We start with an antibody Fv, modelled against a bacterial thioredoxin-like fold domain-containing protein. Its VH domain lies over a strand of the target, its VL domain meets a helix and nearby loops, and the two converge on a loop in between.

The target sequence, which may be one domain of the protein: MIKVTLIRPDGCGHCKAVKNTLEDMKAEYPDIVVEEVDMVTKEGQEMVQKYGIMSSPGILINDEFFSMGGATKDQLKEKFDSLK

The starting design: VH: DVQLQESGPSLVKPSQTLSLTCSVTGDSVTNLYWSWIRKFPGNRLEYMGFVFYSGSSEYNPSLKSRISITRDTSKNQYYLDLNSVTTEDTATYYCANSFFGYWGQGTLVTVSA VL: DIVLTQSPATLSVTPGNSVSLSCRASQSVYFLLHWYQQKSHESPRLLIKYVNQLQSGIPSRFSGSGSGTDFTLSINSVETEDFGMYFCQQAFEQPVTFGGGTKLEIK

The predicted pose of the binder on its target:
């Protein structure tokens, strides 16, 4: 299972782009599960501080810091392939 | 404690590539992300970009066509390459860790003929 | 890009008096706003992260407040070691941006 966590505010444009990319990738990676954490909640603020998030969205893969501010399909693909 | 130190030339000619090294002790360049920031004459700070633990990088769009930030995990260093410099690239260059909690001491780079 | 406007550009103060420095964002950055101090010939030093979280080793006379677009750094009873530049920085959206700074100087 590939769990992708997006730590983001509501209405985040870069988050929408990442979600669209992940949806397109489900054909090749059918076990992707996307979870979203609202940045302004207690849980979200703790995650922002724990991982030093400096851009929306913060992106975790299997509960480990991956990126922030966005991710390309190639970046995600390289990471997902390393998990196989 | 984390320490960062910039090194490289203090004088670069226009059209050349500015290349700087940040040496890191007390932490690994494979943890989270590592940054370059510069301060222009007149006290304006500009974020330049990050290199992430994975080796991929994100750049300020204003620099994207001429910047590269890379790392060498065996030396625990990361690097700034800024191509095609002009006198407007004269600045003090800083490296910094995640959270910008630790900064290097900064290195002044002058771009002059 | 998110623009951070700091005011005033220069603030002259007699030591012992209290001051407030303003940072205004061009759009909401929520709580993702940090403050730095830079003295002459030194690197920037993180003072306050996430609006109001004082960094370890920073005197309690420093405090921060605000949310969304309007933020304030307050210094109670300014000491001579406090003179220098102060910058705000947003961590909400790439590219990360800094304010133009406020110079705190002796009156």
């Amino acid at each position: 299972m590939i769990k992708v966590t997006l730590i983001r505010p509501d209405g985040c444009g870069h988050c929408k782009a990442v979600k669209n990319t992940l949806e397109d990738m489900k054909a090749e990676y059918p076990d992707i599960v996307v979870e979203e954490v609202d940045m302004v909640t207690k849980e979200g603020q703790e995650m922002v501080q724990k991982y030093g998030i400096m851009s929306s969205p913060g992106i975790l893969i299997n509960d480990e810091f991956f990126s922030m501010g966005g991710a390309t399909k190639d970046q995600l693909k390289e990471k997902f392939d390393s998990l196989k | 404690d984390v320490q960062l130190q910039e090194s490289g030339p203090s004088l670069v000619k226009p059209s050349q590539t500015l290349s700087l090294t940040c040496s890191v002790t007390g932490d690994s360049v494979t943890n989270l992300y590592w940054s370059w920031i510069r301060k222009f004459p007149g006290n304006r700070l500009e974020y330049m970009g990050f290199v992430f633990y994975s080796g991929s990088s994100e750049y300020n769009p204003s620099l994207k066509s001429r910047i590269s930030i890379t790392r060498d995990t065996s030396k625990n260093q990361y690097y700034l390459d800024l191509n095609s410099v002009t006198t407007e690239d004269t600045a003090t260059y800083y490296c910094a860790n995640s959270f910008f909690g630790y900064w290097g001491q900064g290195t002044l780079v002058t771009v002059s003929a | 890009d998110i623009v951070l406007t700091q005011s005033p550009a220069t603030l002259s103060v007699t030591p012992g008096n209290s001051v407030s420095l303003s940072c205004r964002a061009s759009q909401s950055v929520y709580f993702l706003l940090h403050w730095y101090q830079q003295k002459s010939h030194e690197s920037p030093r993180l003072l306050i992260k996430y609006v109001n979280q004082l960094q370890s080793g920073i005197p309690s006379r420093f405090s921060g407040s605000g949310s969304g677009t309007d933020f304030t750094l307050s210094i109670n009873s300014v000491e001579t070691e406090d003179f220098g530049m102060y910058f705000c920085q947003q961590a909400f959206e790439q590219p990360v941006t800094f304010g133009g700074g406020t110079k705190l100087e002796i009156k």

Numbering is sequential along each chain; residues marked VH or VL are the antibody's, and unmarked ones are the target's. Every structure and binding outcome here is a computational estimate, and none has been measured.

The starting interface is rich in aromatics. VH Tyr33, Phe52 and Tyr53 gather around the strand's Phe65, while VH Phe50 and Phe100 meet Met54 in the central loop. VL Phe31 and Tyr50 rest against the helix at Val48. At each step we swap one or two residues and compare the result with the reference, the best design so far.

We begin with VL Tyr50Ser, which is predicted to weaken binding. The tyrosine lies against Val48 and Gln49 and hydrogen-bonds to the Val48 backbone. With serine, the antibody has no reliable placement, so we can only infer that the short side chain cannot replace the ring's reach and surface.

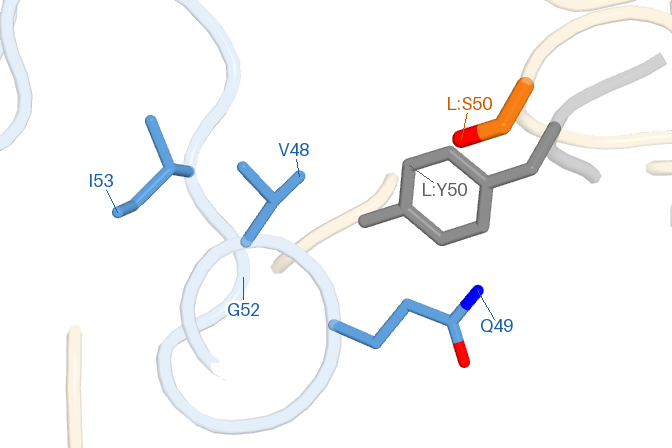
VL Tyr50Ser near target Val48 and Gln49, with the old side chain gray, the new one orange and target residues blue. The close-ups each come from a single predicted structure, whose polar contacts are dashed; the discussion ignores those that don't recur across predictions.

Next door on the interface, VL Phe31Leu gives a poorer predicted binder. Phenylalanine spans Met39, Gln45 and Val48, whereas leucine only grazes Val40. Being hydrophobic is apparently not enough to bridge this loop and helix.

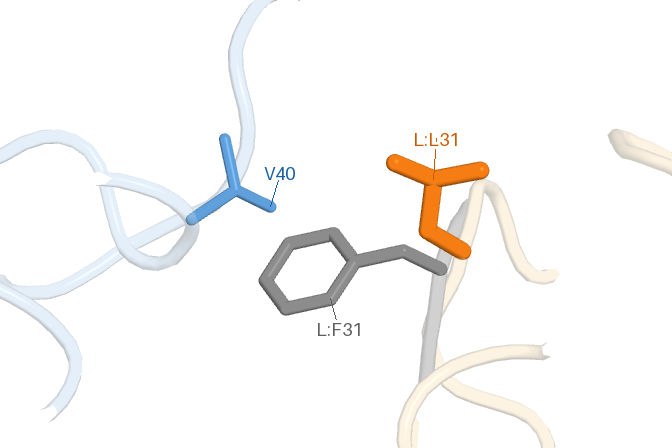
VL Phe31Leu and target Val40, with the old binder overlaid on the new pose.

VH Phe100Met leaves predicted binding about the same. Methionine keeps only a faint touch on Met54, but VH Tyr47 now reaches that residue and may compensate. VH Phe99 also trades its contact with Gln49 for one with Tyr51.

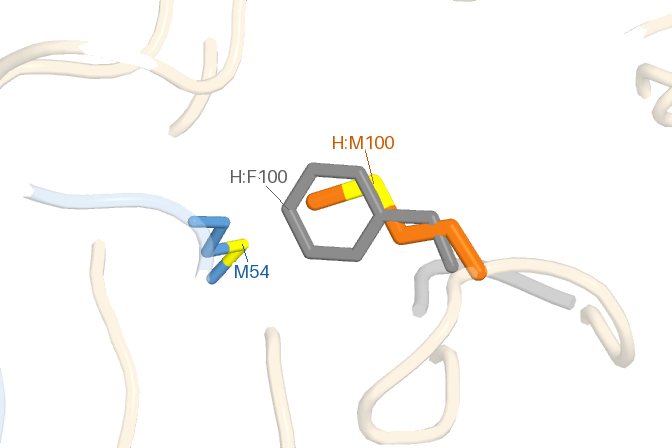
VH Phe100Met beside target Met54.

VL Tyr50His is predicted to weaken binding. Histidine offers a ring and hydrogen-bonding groups, but it is shorter and more polar than tyrosine, and may not span Val48 and Gln49 in the same way. Again the model yields no trustworthy arrangement to inspect.

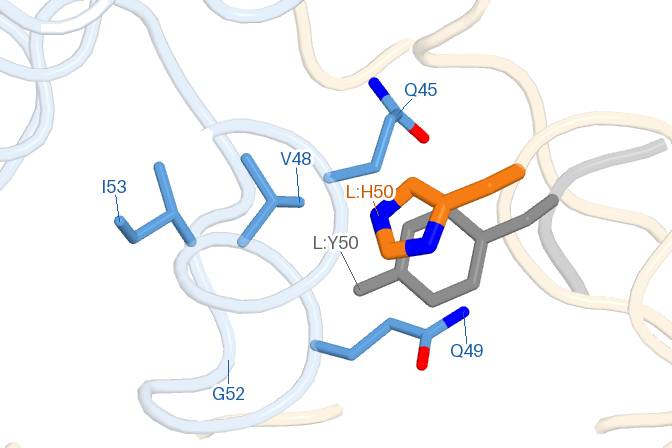
VL Tyr50His near target Gln45, Val48 and Gln49.

With VH Tyr33Phe, we get a poorer predicted binder. The tyrosine contacts Gly52, Phe65 and Met68 and hydrogen-bonds to the Gly52 backbone. The swap removes only the hydroxyl, yet the pose becomes uncertain, suggesting that this bond helps locate the antibody on the loop.

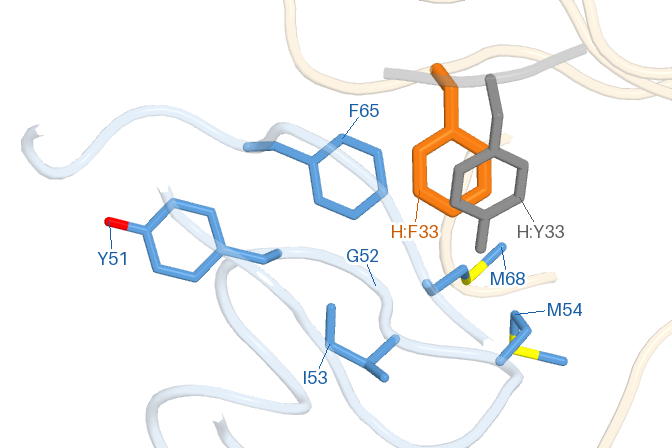
VH Tyr33Phe among target Gly52, Met54, Phe65 and Met68.

VH Leu32Trp is also predicted to weaken binding. Leucine makes a simple nonpolar contact with Phe65. The much larger indole may crowd that spot, although without a dependable pose we cannot point to a clash.

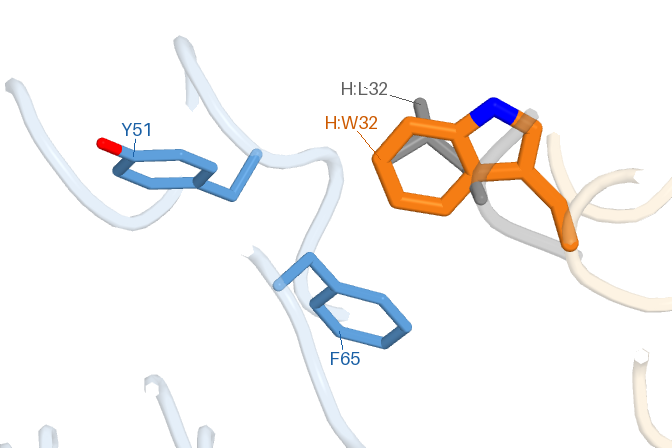
VH Leu32Trp near target Tyr51 and Phe65.

Now take VH Ser98Asp together with VH Phe99Gln: predicted binding is essentially unchanged. Neither residue at VH 98 holds a steady target contact. At VH 99, glutamine keeps the contact with Gly52 but gives up Gln49, and VH Tyr33 loses its packing against Gly52. The pair is tolerated, so the reference stays.

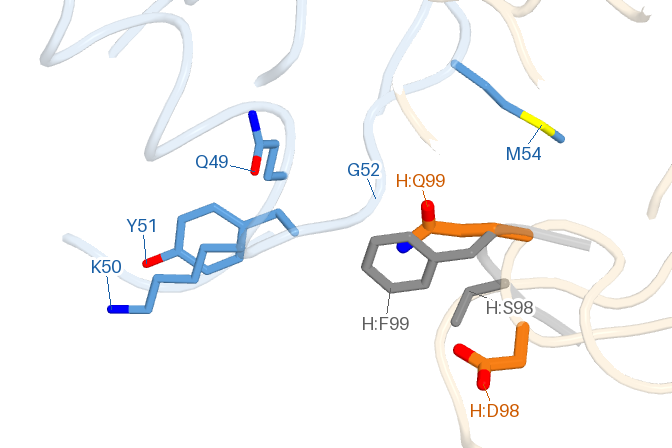
VH Ser98Asp and Phe99Gln, with the target stretch from Gln49 to Gly52.

Pairing VH Phe52Leu with VH Phe99Gln is predicted to strengthen binding greatly. Leucine keeps Phe65 and Met68 and adds Ser67. Glutamine now hydrogen-bonds to the backbone of Gln49 and Lys50, plausibly because carbonyls near a helix end are free to accept a donor, which phenylalanine lacks.

The change spreads: VH Tyr53 gains a hydrogen bond to the Phe66 backbone, VH Ser56 gains one to Gln75, and VH Tyr47 meets Met54, while a few nonpolar contacts lapse. Neither swap is tested alone, so the credit belongs to the pair. Both go into the new reference.

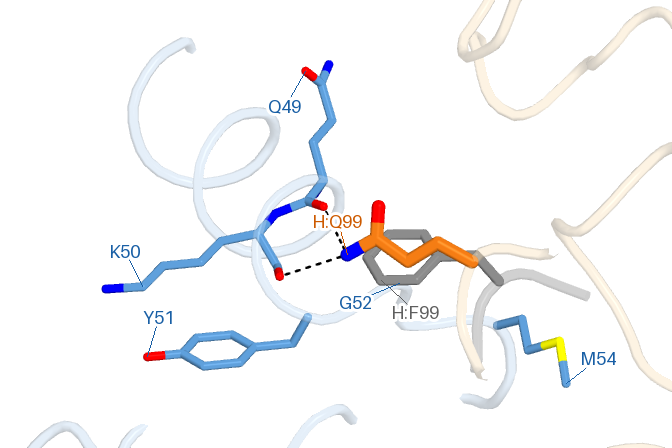
VH Phe99Gln beside target Gln49, Lys50, Tyr51 and Gly52.

VH Phe100Trp with VL Phe31Tyr makes a much poorer predicted binder. Tryptophan still meets Met54. The tyrosine leaves Gln45 and Val48 for Met39 and Val40, hydrogen-bonding to the Met39 backbone. Meanwhile, the bonds from VH Glu58 to Ser55 and from VL Gln94 to the Met54 backbone disappear. The added bulk may disturb the fit, but we cannot assign that to either swap.

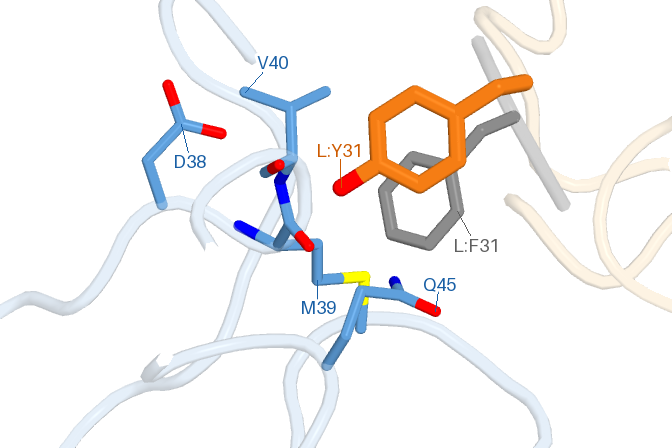
VL Phe31Tyr near target Met39, Val40 and Gln45, with the old binder overlaid on the new pose.

VH Phe50Pro is predicted to weaken binding. The phenyl ring covers Met54 and Met68, whose flexible, nonpolar side chains suit an aromatic partner. Proline holds neither, and may also strain the antibody's backbone. VH Tyr47 loses Met54, and VH Tyr53 loses Phe66.

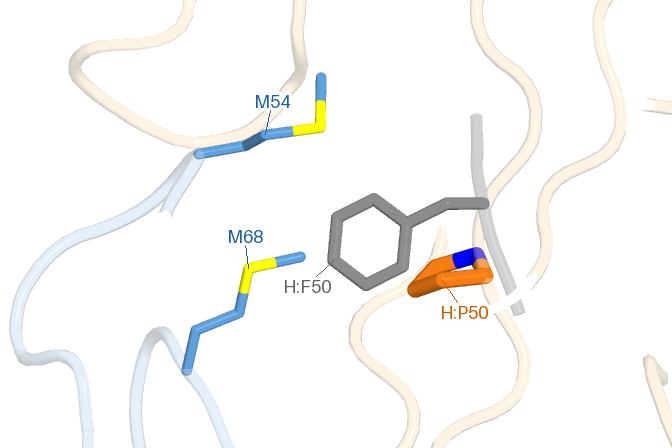
VH Phe50Pro with target Met54 and Met68.

The swap VH Gln99Lys produces a better predicted binder and becomes the reference. Lysine retains the hydrogen bonds to the Gln49 and Lys50 backbone and the contact with Gly52, and it adds Tyr51. A likely reading is that its long hydrocarbon stem supplies packing while its positive tip suits the carbonyls at the helix end.

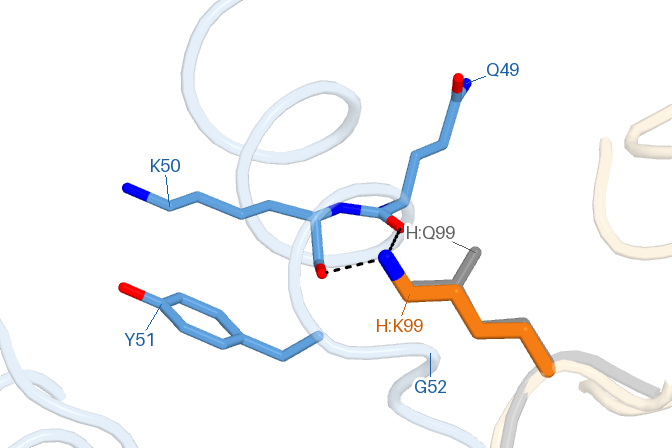
VH Gln99Lys beside target Gln49, Lys50, Tyr51 and Gly52.

Combining VL Tyr50Val and VL Val96Leu is predicted to weaken binding sharply. Valine still touches Gln49, as tyrosine does in this reference, and leucine firms up a marginal contact with Met54. The losses are in VH: Leu32 leaves Tyr51, VH Leu52 leaves Ser67, and VH Lys99 loses its bond to Gln49. Locally reasonable contacts can evidently accompany a worse overall fit.

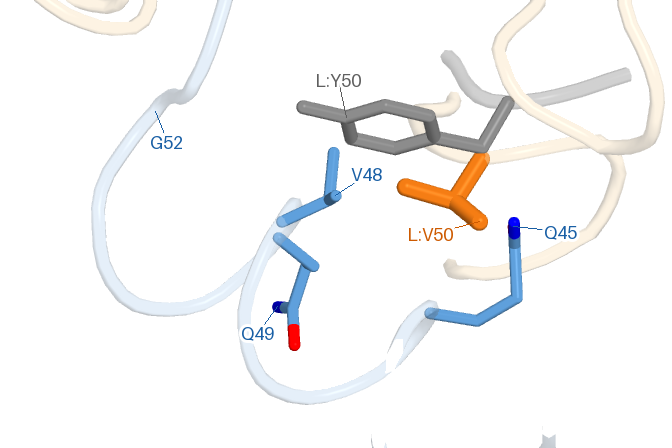
VL Tyr50Val near target Gln45, Val48 and Gln49.

VH Lys99Ile makes little difference to predicted binding, and we keep lysine. Isoleucine retains Gly52 but loses Tyr51 and both backbone hydrogen bonds. Elsewhere, VH Phe50 gains Ser55 and VL Phe31 gains Gln49, while VH Tyr53 loses packing along the strand. The contacts do not clearly explain the tie, but it warns us against treating lysine's bonds or charge as essential.

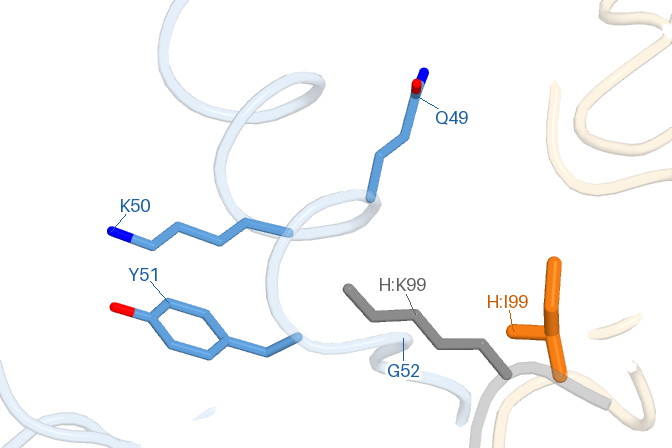
VH Lys99Ile beside the target stretch from Gln49 to Gly52.

VL Ala91Ser plus VL Phe92Ala is a poorer predicted binder. Serine makes somewhat fuller contact with Met54, but alanine abandons Pro9 and Met39 and merely brushes Ser56. Losing the ring's cover over that nonpolar patch is a plausible cause, though the swaps are not separated.

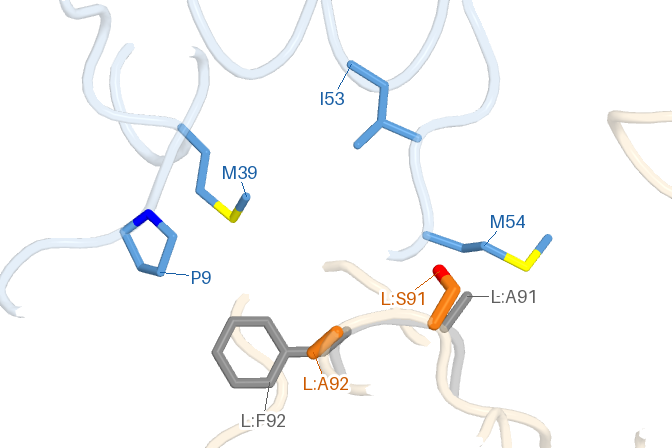
VL Ala91Ser and Phe92Ala with target Pro9, Met39, Ile53 and Met54.

For VL Tyr50Phe, the prediction is much weaker binding. The ring moves from Gln49 to Val48 and Met54, and the whole pose shifts. Despite some new contacts, VH Tyr33 loses its packing against Gly52 and Met54, and VH Leu32 loses Tyr51. The hydroxyl seems to help position the ring, although it shows no steady hydrogen bond in this reference.

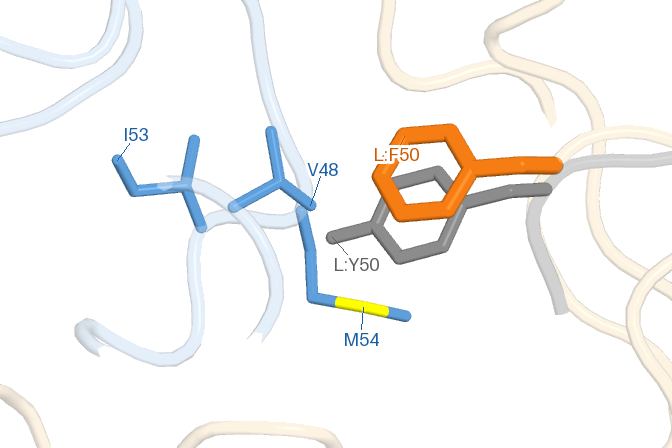
VL Tyr50Phe near target Val48, Ile53 and Met54, with the old binder overlaid on the new pose.

VH Glu58Asp has no appreciable effect on predicted binding. The shorter acid loses glutamate's hydrogen bond to Ser55 and finds no steady replacement. That bond appears dispensable, perhaps because water can satisfy the same groups. Glutamate stays.

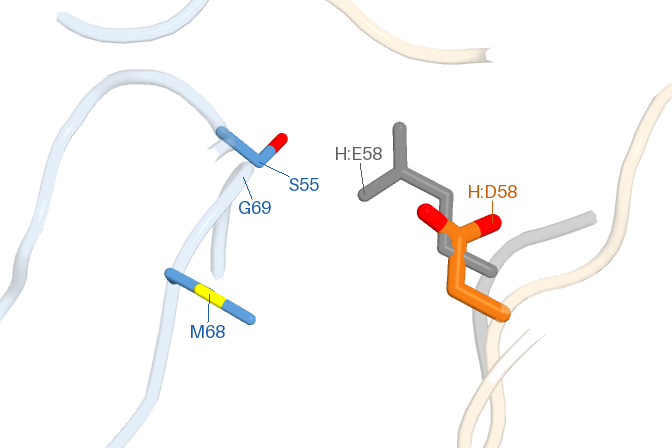
VH Glu58Asp near target Ser55, Met68 and Gly69.

On its own, VH Ser98Asp is predicted to strengthen binding, and we carry it forward. Neither serine nor aspartate steadily touches the target, and the only contact changes are losses: VH Tyr53 against Phe66, and the VH Lys99 bond to Gln49. The contacts leave this gain unexplained. An effect on the antibody loop's shape is possible, and may depend on its surroundings, since the earlier pairing with VH Gln99 was neutral.

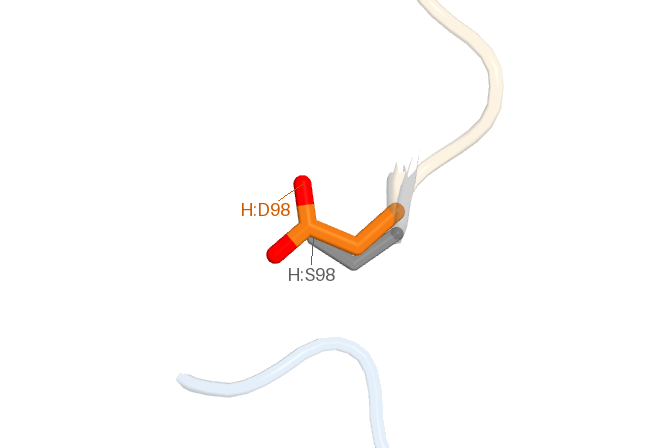
VH Ser98Asp, with no target residue close enough to draw.

VH Phe50Asn yields a far poorer predicted binder. Phenylalanine covers Met54, Ser55 and Met68, while the small, polar asparagine scarcely reaches Met54. VL Gln94 also loses its bond to the Met54 backbone, and gains elsewhere do not make up the difference. As with proline, uncovering the methionines is the likely cost.

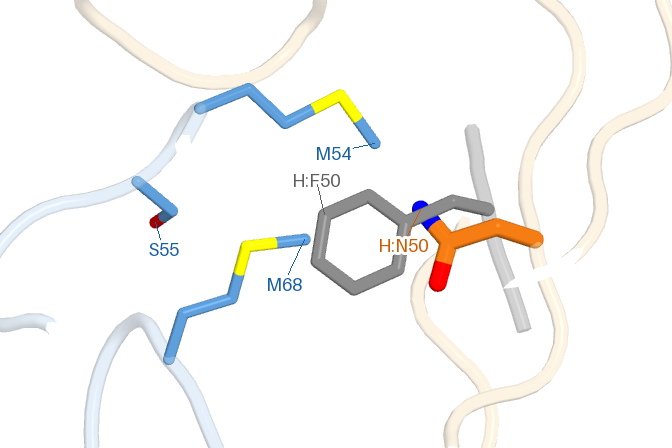
VH Phe50Asn with target Met54, Ser55 and Met68.

The best design therefore carries VH Phe52Leu, Ser98Asp and Phe99Lys, with VL unchanged. It is a far better predicted binder than the start, and its interface is modelled with confidence.

Its sequence: VH: DVQLQESGPSLVKPSQTLSLTCSVTGDSVTNLYWSWIRKFPGNRLEYMGFVLYSGSSEYNPSLKSRISITRDTSKNQYYLDLNSVTTEDTATYYCANDKFGYWGQGTLVTVSA VL: DIVLTQSPATLSVTPGNSVSLSCRASQSVYFLLHWYQQKSHESPRLLIKYVNQLQSGIPSRFSGSGSGTDFTLSINSVETEDFGMYFCQQAFEQPVTFGGGTKLEIK

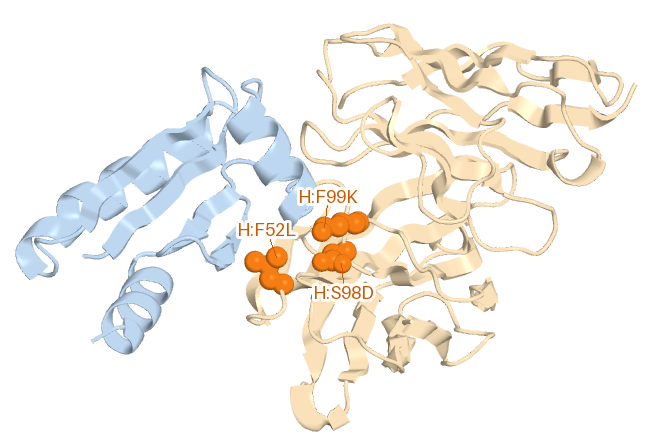
The final complex, with the target pale blue, the binder pale orange and side chains that differ from the start as orange spheres.

So what does this target want? The predictions favor aromatic cover for its nonpolar patches: VH Phe50 over Met54 and Met68, VL Phe31 between Met39 and the helix, and probably VL Phe92 over Pro9 and Met39. They favor tyrosine specifically at VH 33, bonded to the Gly52 backbone, and at VL 50, beside Gln49. Along the strand they favor moderate bulk, with leucine at VH 32 and, as part of a pair, at VH 52.

At the helix end, VH 99 does well with lysine, though isoleucine is comparable, and the neighboring VH 98 favors aspartate in that setting without contacting the target. VH 58 tolerates a shorter acid, and VH 100 accepts methionine. What the predictions discourage is shrinking the rings at VH 50, VL 31 or VL 50, stripping the hydroxyl from VH Tyr33 or VL Tyr50, and forcing tryptophan in at VH 32 beside Phe65.